A binder for this site has to cover exposed leucine, tyrosine and proline side chains while accommodating the threonines and charged residues among them. Burying the greasy groups is usually rewarding, but stripping water from their polar neighbours has a cost. The site spans strands and loops of a T9SS type A sorting domain-containing protein from Chryseobacterium arthrosphaerae, and the binder is a nanobody.

Target sequence: MTERLALVLNNKIKVFASVAGTFGNAILPVAAGTPGRPVSIAHFHGTSDSTIGYSNNNFGNSVDQMISYWKNNNSSNNTPVHTLLPDTANDGFTVDHYRYTSPSNNSVIELYKVNNANHVWLTSQNDISYTQKIWEFFTQNSSNLSVSDVLVKDKGFSVYPVPAKDFITLSFPKNYSSIDLAIYDLTGKLVLSERIQLKNNADYSIDLKSAGLSKGTYLLSVKNDHNPEPVTKKIIIN

Starting nanobody: EVQLVESGGGVVQPGGSLRLSCVASRISDGIYAPAWYRQTPGNQRDWLATIIGPRVTFYADSVKGRFTVSRDNAKNTVYLQMNSLRPEDTALYYCRDTLDDYWGQGTLVTVSS

Computed backbone of the complex, before any changes:
């Protein structure tokens, strides 16, 4: 079975995974898309593959020819980081891992050479899982890292000052109509709970003495009706 | 530098259970608002669960009743107990310290028959 997985995050770098497949000369330009654009690729192949031969096959280039194509396309270093992966399964296979990087771009080429394997998809019962390695490769080599980090970070509000004496102020960059505010001490005890109606994205201030908050460290949590994940900040009252 | 290390991922049949661990190292204060996320290829990380302090928990609707977040302060460890696993729970699972915005490297969970 020949499997091709591709992930396009922006127009500068494409991310591929390829299992037990190689390209013919007529196919290589199509798979690469625009010639000369760096492509991150992870390739997985058994050295005893009788369907799509590692070194020779009737359907296209060898694995080495395919890797050379991508190295040239990406301006990769000639010498990979080479590792023999731990042989943790009693499956008759060993895995050589090769990682090529480029001094001029962020592309990565990885080869998982599975010694003694035929045309097979390795699973968690083997030394490596192809599915796991493909997922790790896509997430590690996606050019969308900063967008994902920002979205997961959730910067829904700021709180200041920290540390505070008399009051704290919550500042919201988005136009929320209402929020649920909770303050917990470090034992998890709820110290303050309010549902707040916000007007014009105005700041909201809490008088710490009126709320009954003594000196110490607290966790302030904000939730709105449209985001089920709480946004939590540390506050310090002096 | 704070490091978060996830473990406990693996392959399990539908309806099975796994327990993920997230060990924090080089944190003097420990983790106060740790959270679990998961990610499938081409998608953003999805929030799953948050624990605030030792016992205040929040869950995404997709996992509520099946997943339980907990922590052991003595071990600087946060757990995700995953029960009644489904094929759609297959993902790379991350822990995060939401207060200082640190992430682990992730641990893969595969649910397949």
């Amino acid at each position: 079975m020949t499997e091709r997985l591709a992930l396009v995050l922006n127009n500068k770098i494409k991310v591929f995974a390829s299992v037990a497949g190689t390209f013919g000369n007529a196919i290589l330009p199509v798979a690469a898309g625009t010639p000369g654009r760096p492509v991150s690729i992870a390739h997985f192949h058994g050295t005893s593959d009788s369907t799509i031969g590692y070194s020779n096959n009737n359907f296209g280039n060898s694995v080495d020819q395919m890797i050379s194509y991508w190295k040239n396309n990406n301006s990769s270093n000639n010498t990979p980081v080479h590792t023999l992966l731990p042989d943790t399964a009693n499956d008759g296979f060993t895995v050589d891992h090769y990682r090529y990087t480029s001094p001029s771009n962020n592309s990565v080429i990885e080869l998982y050479k599975v010694n003694n394997a035929n045309h097979v998809w390795l699973t968690s019962q083997n030394d490596i899982s192809y599915t796991q390695k493909i997922w790790e490769f896509f997430t590690q080599n996606s050019s969308n890292l900063s967008v994902s980090d920002v979205l997961v970070k959730d910067k829904g509000f700021s709180v200041y000052p920290v540390p505070a004496k008399d009051f704290i102020t919550l500042s919201f960059p988005k136009n929320y109509s209402s929020i649920d505010l909770a303050i917990y001490d470090l034992t998890g005890k709820l110290v303050l709970s309010e549902r707040i109606q916000l007007k014009n994205n105005a700041d909201y201030s809490i008088d710490l003495k009126s709320a009954g908050l003594s000196k110490g460290t607290y966790l302030l949590s904000v939730k709105n009706d449209h985001n089920p994940e709480p946004v939590t900040k540390k506050i310090i009252i002096n | 530098e704070v490091q978060l290390v996830e473990s406990g991922g693996g392959v399990v049949q539908p309806g099975g259970s796994l327990r993920l661990s997230c060990v924090a190292s080089r944190i003097s204060d420990g983790i106060y608002a740790p959270a679990w996320y998961r990610q499938t290829p081409g998608n953003q990380r999805d929030w799953l669960a948050t624990i605030i302090g030792p016992r205040v928990t929040f869950y995404a609707d997709s996992v509520k009743g099946r997943f339980t977040v907990s922590r052991d302060n003595a071990k600087n460890t946060v757990y995700l107990q995953m029960n009644s696993l489904r094929p759609e729970d297959t993902a790379l699972y991350y822990c995060r310290d939401t207060l200082d915005d640190y992430w682990g490297q992730g641990t893969l969970v595969t649910v397949s028959s």

The structures and the effect of every swap are inferred from computer predictions, and nothing here is measured. Each round is compared with the reference, meaning the best design so far. Residues are numbered sequentially along each chain, without an antibody numbering scheme.

## Round 1: A33->H

Q: In the binder's CDR1 loop, A33 rests against target T232. Does A33->H undermine what the reference already does well?

A: Yes, predicted binding falls sharply, and alanine stays. The variant cannot be placed reliably on the target, possibly because an imidazole ring needs more room than the methyl it replaces.

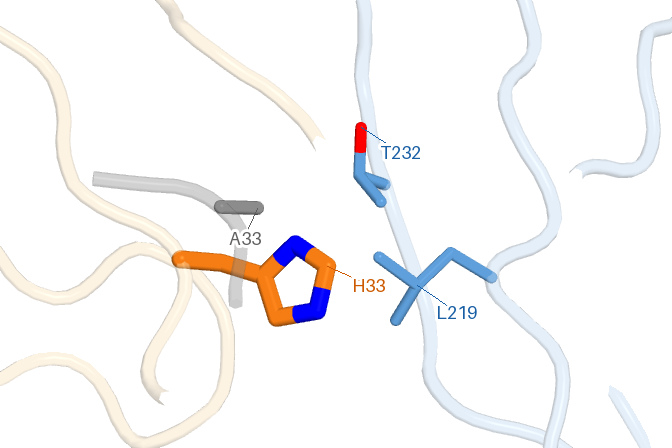
A33->H overlaid on the earlier pose, with the old side chain in gray, the new one in orange, and target L219 and T232 in blue. Here and below, any dashes link polar atoms that lie close in one sampled model; the discussion ignores those that don't recur across predictions.

## Round 2: Y32->R

Q: Y32 of CDR1 lies against target L186 and L219. What verdict would you give Y32->R?

A: Unfavourable; modelled binding drops steeply, so tyrosine remains. No trustworthy pose emerges, but a charged guanidinium group is plausibly a poor substitute for an aromatic ring beside leucines.

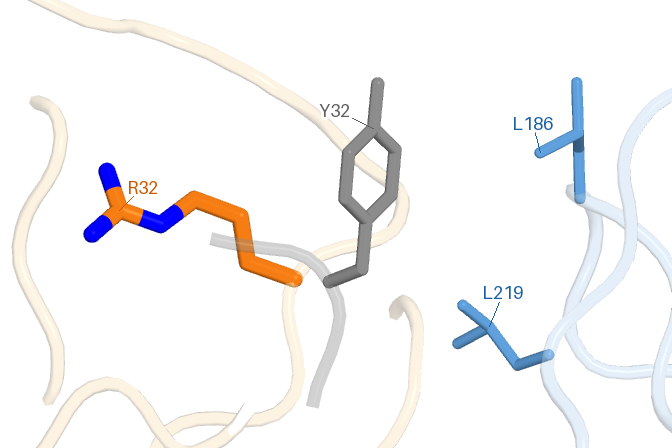
Y32->R beside target L186 and L219.

## Round 3: I52->N

Q: I52 of CDR2 nestles among target Y184, L219 and T232. Verdict on I52->N?

A: Highly detrimental in the prediction, and the swap is dropped. The binder's placement becomes uncertain. Asparagine is not far from isoleucine in size, so the likely problem is burying a polar amide on a mostly nonpolar patch.

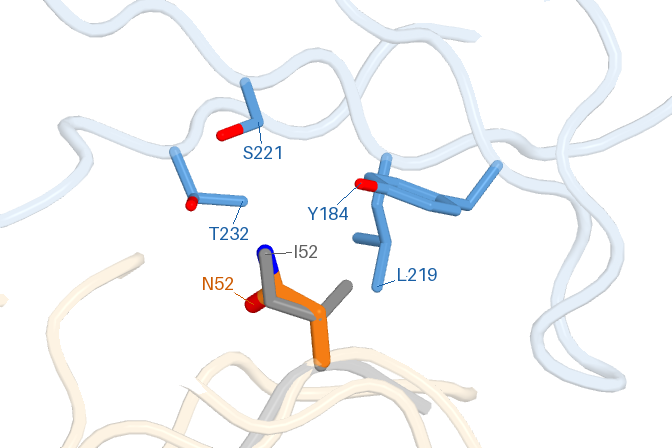
I52->N on the earlier pose, with target Y184, L219, S221 and T232.

## Round 4: I52->F

Q: I52->F offers target Y184, L219 and T232 a ring in place of the same isoleucine. Is complex formation favoured or disfavoured?

A: Strongly disfavoured, as computed, and isoleucine stays. There is no dependable structure to inspect. Together with the asparagine result, this suggests that the position needs the right shape as well as hydrophobicity.

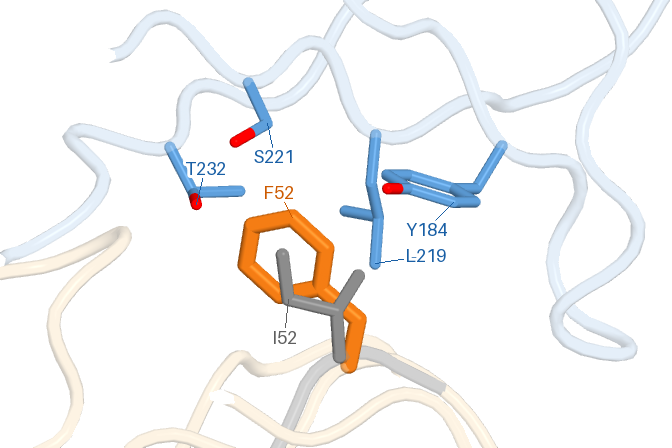
I52->F on the earlier pose, among target Y184, L219, S221 and T232.

## Round 5: T98->Y

Q: T98 of CDR3 only grazes target T232. Does T98->Y undermine what the reference does well?

A: Yes, expected binding is far weaker, and threonine is retained. The variant finds no convincing pose. A light contact need not mean spare room, and tyrosine may crowd the interface or reshape its own loop.

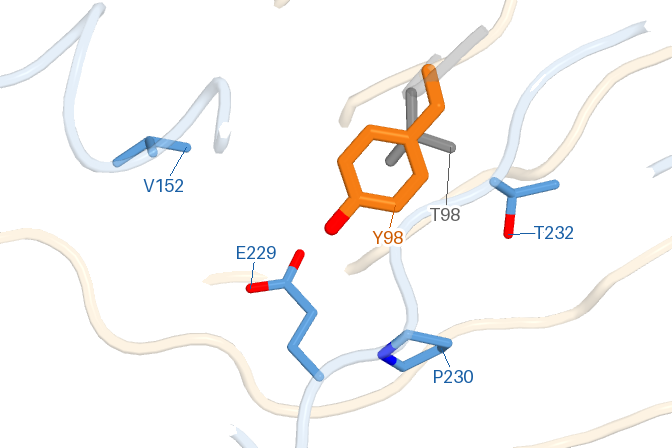
T98->Y on the earlier pose, near target E229, P230 and T232.

## Round 6: G53->K

Q: G53 of CDR2 just brushes target L219. What verdict would you give G53->K?

A: Unfavourable; predicted binding goes down a long way, and the reference stands. With the pose unresolved, one guess is that lysine is too long, or its charge too costly to bury, this close to the target.

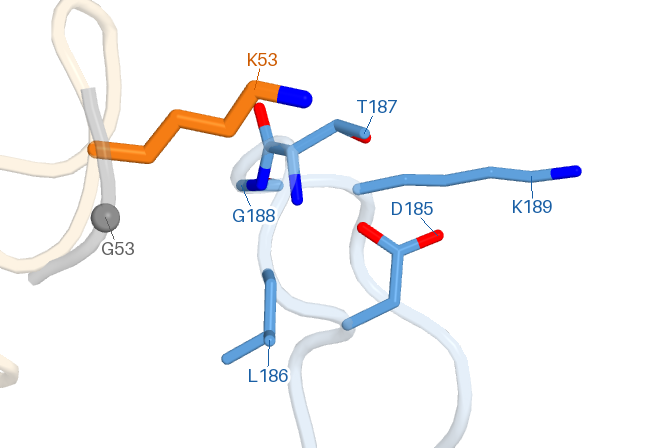
G53->K on the earlier pose, beside target residues D185 to K189.

## Round 7: V56->A

Q: V56 of CDR2 touches target Y184 and G188. Verdict on V56->A?

A: Neutral; computed binding is about the same, so the reference keeps valine. Alanine still reaches target Y184 but gives up G188. The pose shifts, with binder Y32 leaving target L186 and L219 while binder I31 meets L186. That new contact may help offset the losses.

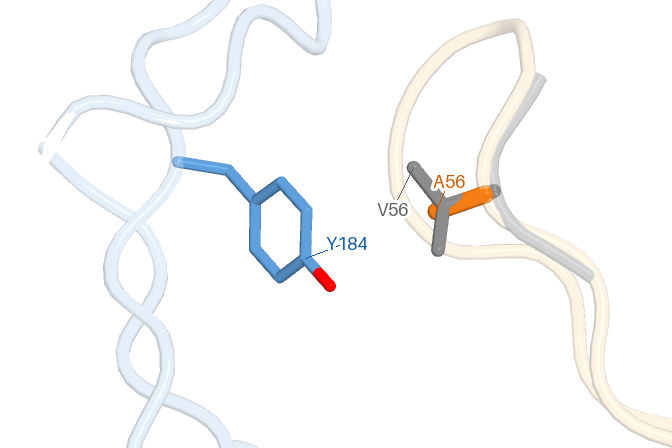
V56->A beside target Y184, with the old binder overlaid on the new pose.

## Round 8: A33->W

Q: Binder A33 presents its methyl group to target T232. Is complex formation favoured or disfavoured by A33->W?

A: Heavily disfavoured in the model, and the swap is discarded. As with histidine, no reliable arrangement appears. Both rings are much larger than alanine, which points to a tight space here.

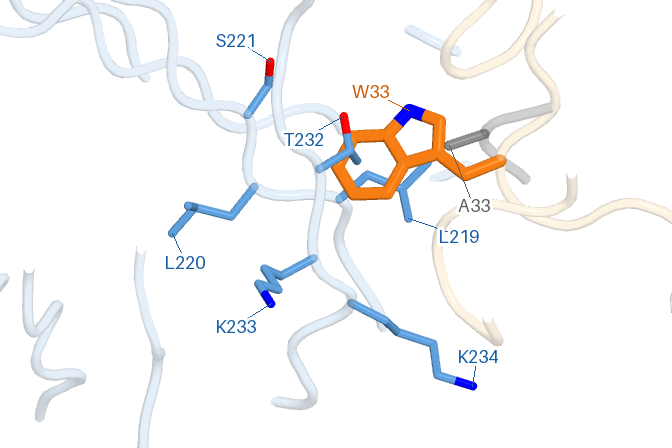
A33->W on the earlier pose, with target L219, S221, T232 and K234.

## Round 9: F58->L

Q: F58 of CDR2 lies against target P230. Does F58->L undermine the reference's hold on the target?

A: Yes, the predicted loss is large, and phenylalanine stays. The new contacts cannot be read with confidence. Aromatic faces pair well with proline rings, and leucine, although hydrophobic, probably cannot reproduce that fit.

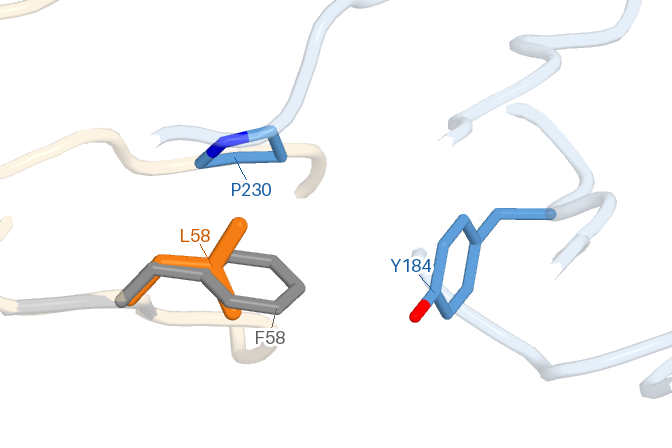
F58->L on the earlier pose, near target Y184 and P230.

## Round 10: P54->L

Q: P54 of CDR2 sits against target T187. What verdict would you give P54->L?

A: Favourable; predicted binding goes up, and this becomes the reference. The pose shifts, and binder L54 forms a backbone-to-backbone hydrogen bond with target T187. Replacing proline frees the backbone and restores an amide NH, so the gain may owe more to losing proline than to adding leucine.

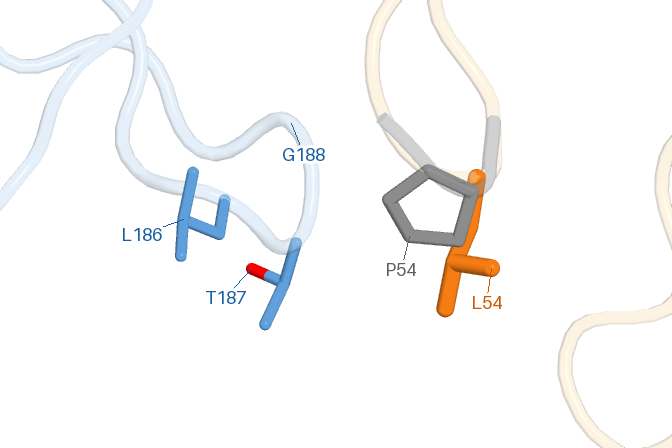
P54->L alongside target L186, T187 and G188.

## Round 11: Y32->D

Q: In the new reference, binder Y32 has no consistent contact with the target. Verdict on Y32->D?

A: Severely detrimental to modelled binding, so tyrosine is kept. No credible pose results, and direct contacts do not explain the loss. Since arginine also fares badly, charge may be unwelcome here, or the ring may support the shape of CDR1.

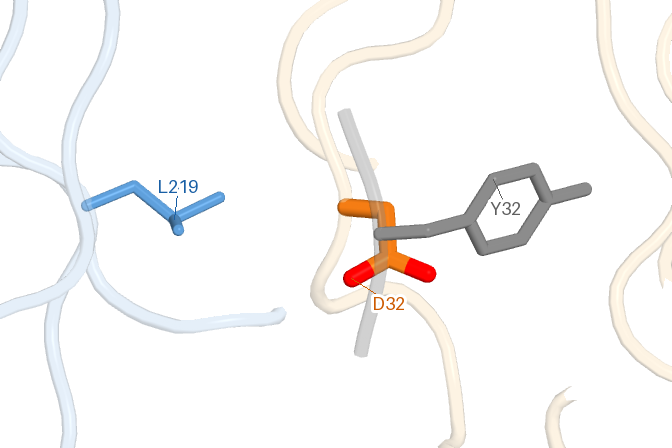
Y32->D on the earlier pose, with target L219.

## Round 12: G53->T

Q: Binder G53 now skims target L186, T187, G188 and L219. Is complex formation favoured or disfavoured by G53->T?

A: Neither; the prediction is about level, and the reference is unchanged. In a shifted pose, T53 meets target G188 and binder I52 gains packing against target T232, but the hydrogen bond from binder L54 to target T187 disappears. These changes may roughly cancel.

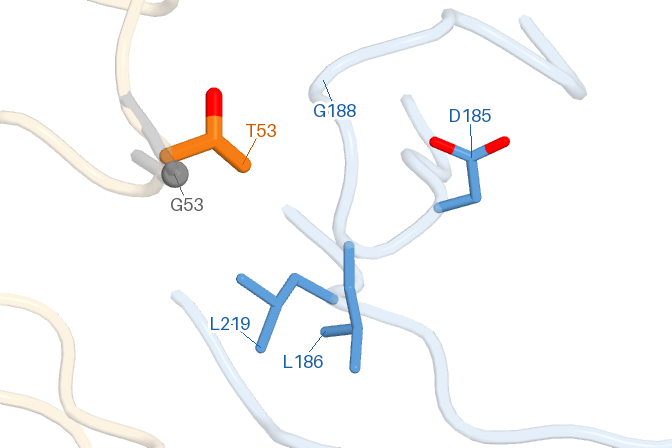
G53->T with target D185, L186, G188 and L219, the old binder overlaid on the new pose.

## Round 13: G53->A

Q: The same glycine lies lightly along target L186 to G188 and L219. Does G53->A undermine what the reference does well?

A: No, it builds on it, improving predicted binding, and is carried forward. A53 settles against target L186. The pose shifts, bringing binder framework residue Q39 onto target T139, and framework P41 and L108 onto target W135. Binder L54 again loses its backbone hydrogen bond, so that bond appears dispensable. A methyl seems to suit this space better than threonine or lysine does, though the framework contacts may also contribute.

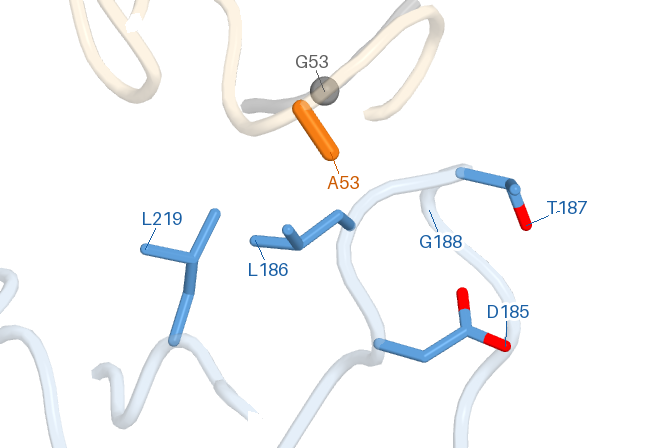
G53->A with target D185 to G188 and L219, the old binder overlaid on the new pose.

## Round 14: L99->I

Q: L99 of CDR3 contacts target T232 and K233. What verdict would you give L99->I?

A: Favourable; computed binding rises, and the swap joins the reference. I99 keeps target T232 but lets go of K233, while binder Y32 gains contact with target K234. Branching closer to the backbone may fit better here and help CDR1 settle.

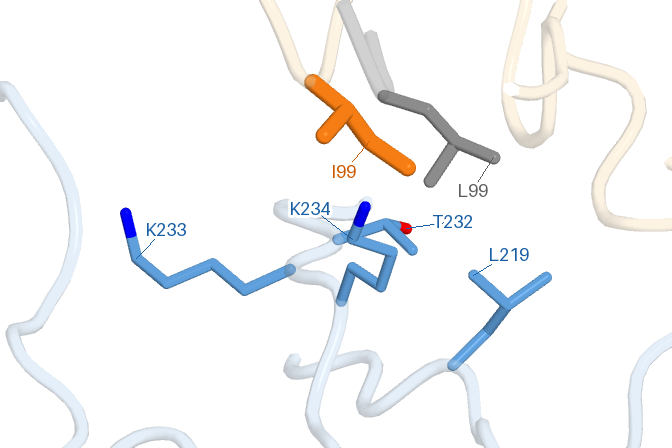
L99->I with target L219, T232, K233 and K234.

## Round 15: L54->H

Q: Binder L54 now leans on target T187. Verdict on L54->H?

A: Detrimental to predicted binding, so leucine stays. Histidine still touches target T187, but the pose moves. Binder R55 reaches target G188 and binder R96 forms a salt bridge with target E229, while binder Y32 and A53 lose target K234 and L186, respectively. The lost packing apparently outweighs the gains.

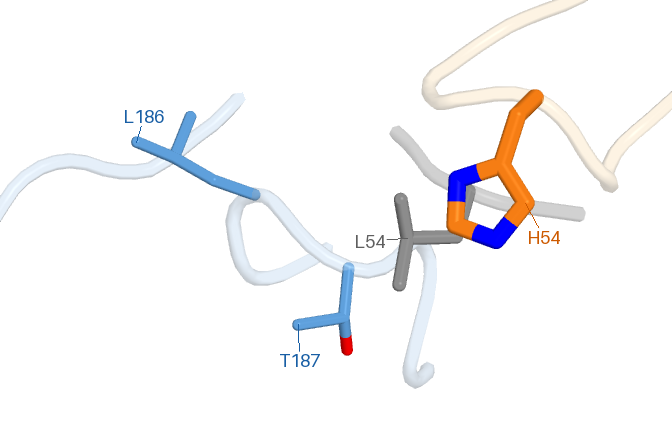
L54->H next to target L186 and T187.

## Round 16: F58->D

Q: Binder F58 now touches both K223 and P230 of the target. Is complex formation favoured or disfavoured by F58->D?

A: Disfavoured in the model, and phenylalanine remains. D58 forms a salt bridge with target K223 but no longer covers P230. As the pose shifts, binder R55 hydrogen-bonds to the target's T187 backbone, binder R96 pairs with target E229, and binder I99 meets target K233. However, binder P41 and L108 leave target W135, and binder I52 leaves target T232. The added polar contacts seem unable to repay the loss of the ring and of packing elsewhere.

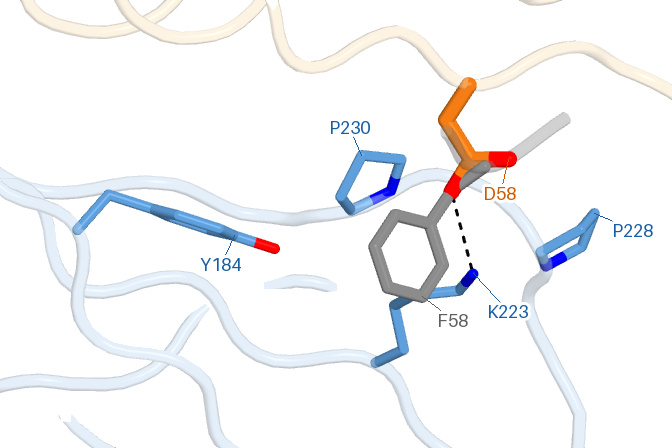
F58->D with target Y184, K223, P228 and P230.

## Round 17: I52->G

Q: Binder I52 sits among target Y184, L219, P230 and T232. Does I52->G undermine what the reference does well?

A: Yes, expected binding falls drastically, and isoleucine is retained. No well-defined pose remains. Removing the side chain probably leaves a hollow in the middle of the interface and may loosen CDR2.

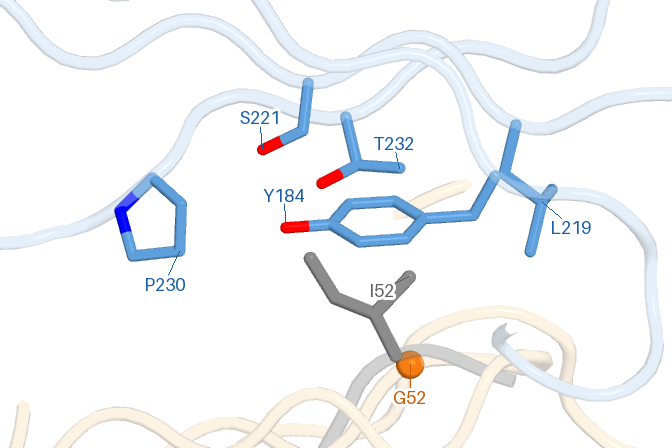
I52->G on the earlier pose, with target Y184, L219, P230 and T232.

## The resulting design

The best design carries P54->L, G53->A and L99->I. It is predicted to bind far better than the starting nanobody, although its modelled interface is only moderately certain.

Final sequence: EVQLVESGGGVVQPGGSLRLSCVASRISDGIYAPAWYRQTPGNQRDWLATIIALRVTFYADSVKGRFTVSRDNAKNTVYLQMNSLRPEDTALYYCRDTIDDYWGQGTLVTVSS

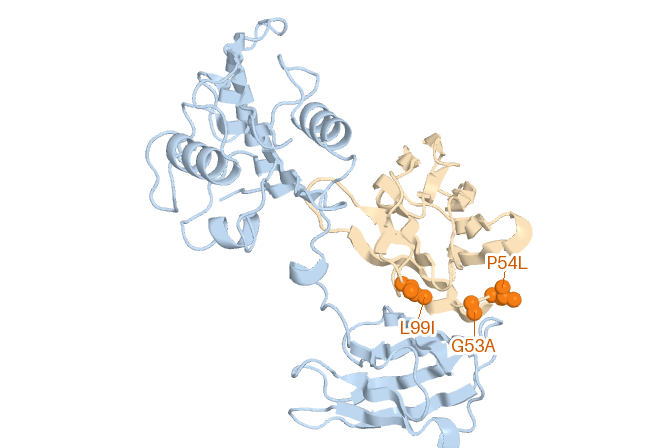
The whole final complex, with the target in pale blue, the binder in pale orange, and side chains that differ from the start as orange spheres.

## What this target wants

The predictions favour close, mostly nonpolar packing centred on CDR2. Binder position 52 does best with isoleucine against target Y184, L219, P230 and T232, and position 58 with an aromatic ring over target P230 and K223. Along the target's L186 to G188 loop, the preferred residues among those tried are alanine at binder position 53 and leucine at 54, while 56 accepts valine or alanine.

In the other binder loops, the predictions favour tyrosine at 32, and a small alanine at 33, threonine at 98 and isoleucine at 99 around target T232. The final model also pairs binder D29 with target K234, hydrogen-bonds binder Y37 to target E229, lays binder W47 along target P228 to P230, and gathers binder P41, L92 and L108 around target W135. No swap tests those binder positions directly.

The predictions argue against large rings at binder positions 33 and 98, charge at 32, lysine at 53, histidine at 54, and giving up I52 or F58. They also caution against trading fitted packing for salt bridges, since both variants that make that exchange are predicted to bind less well.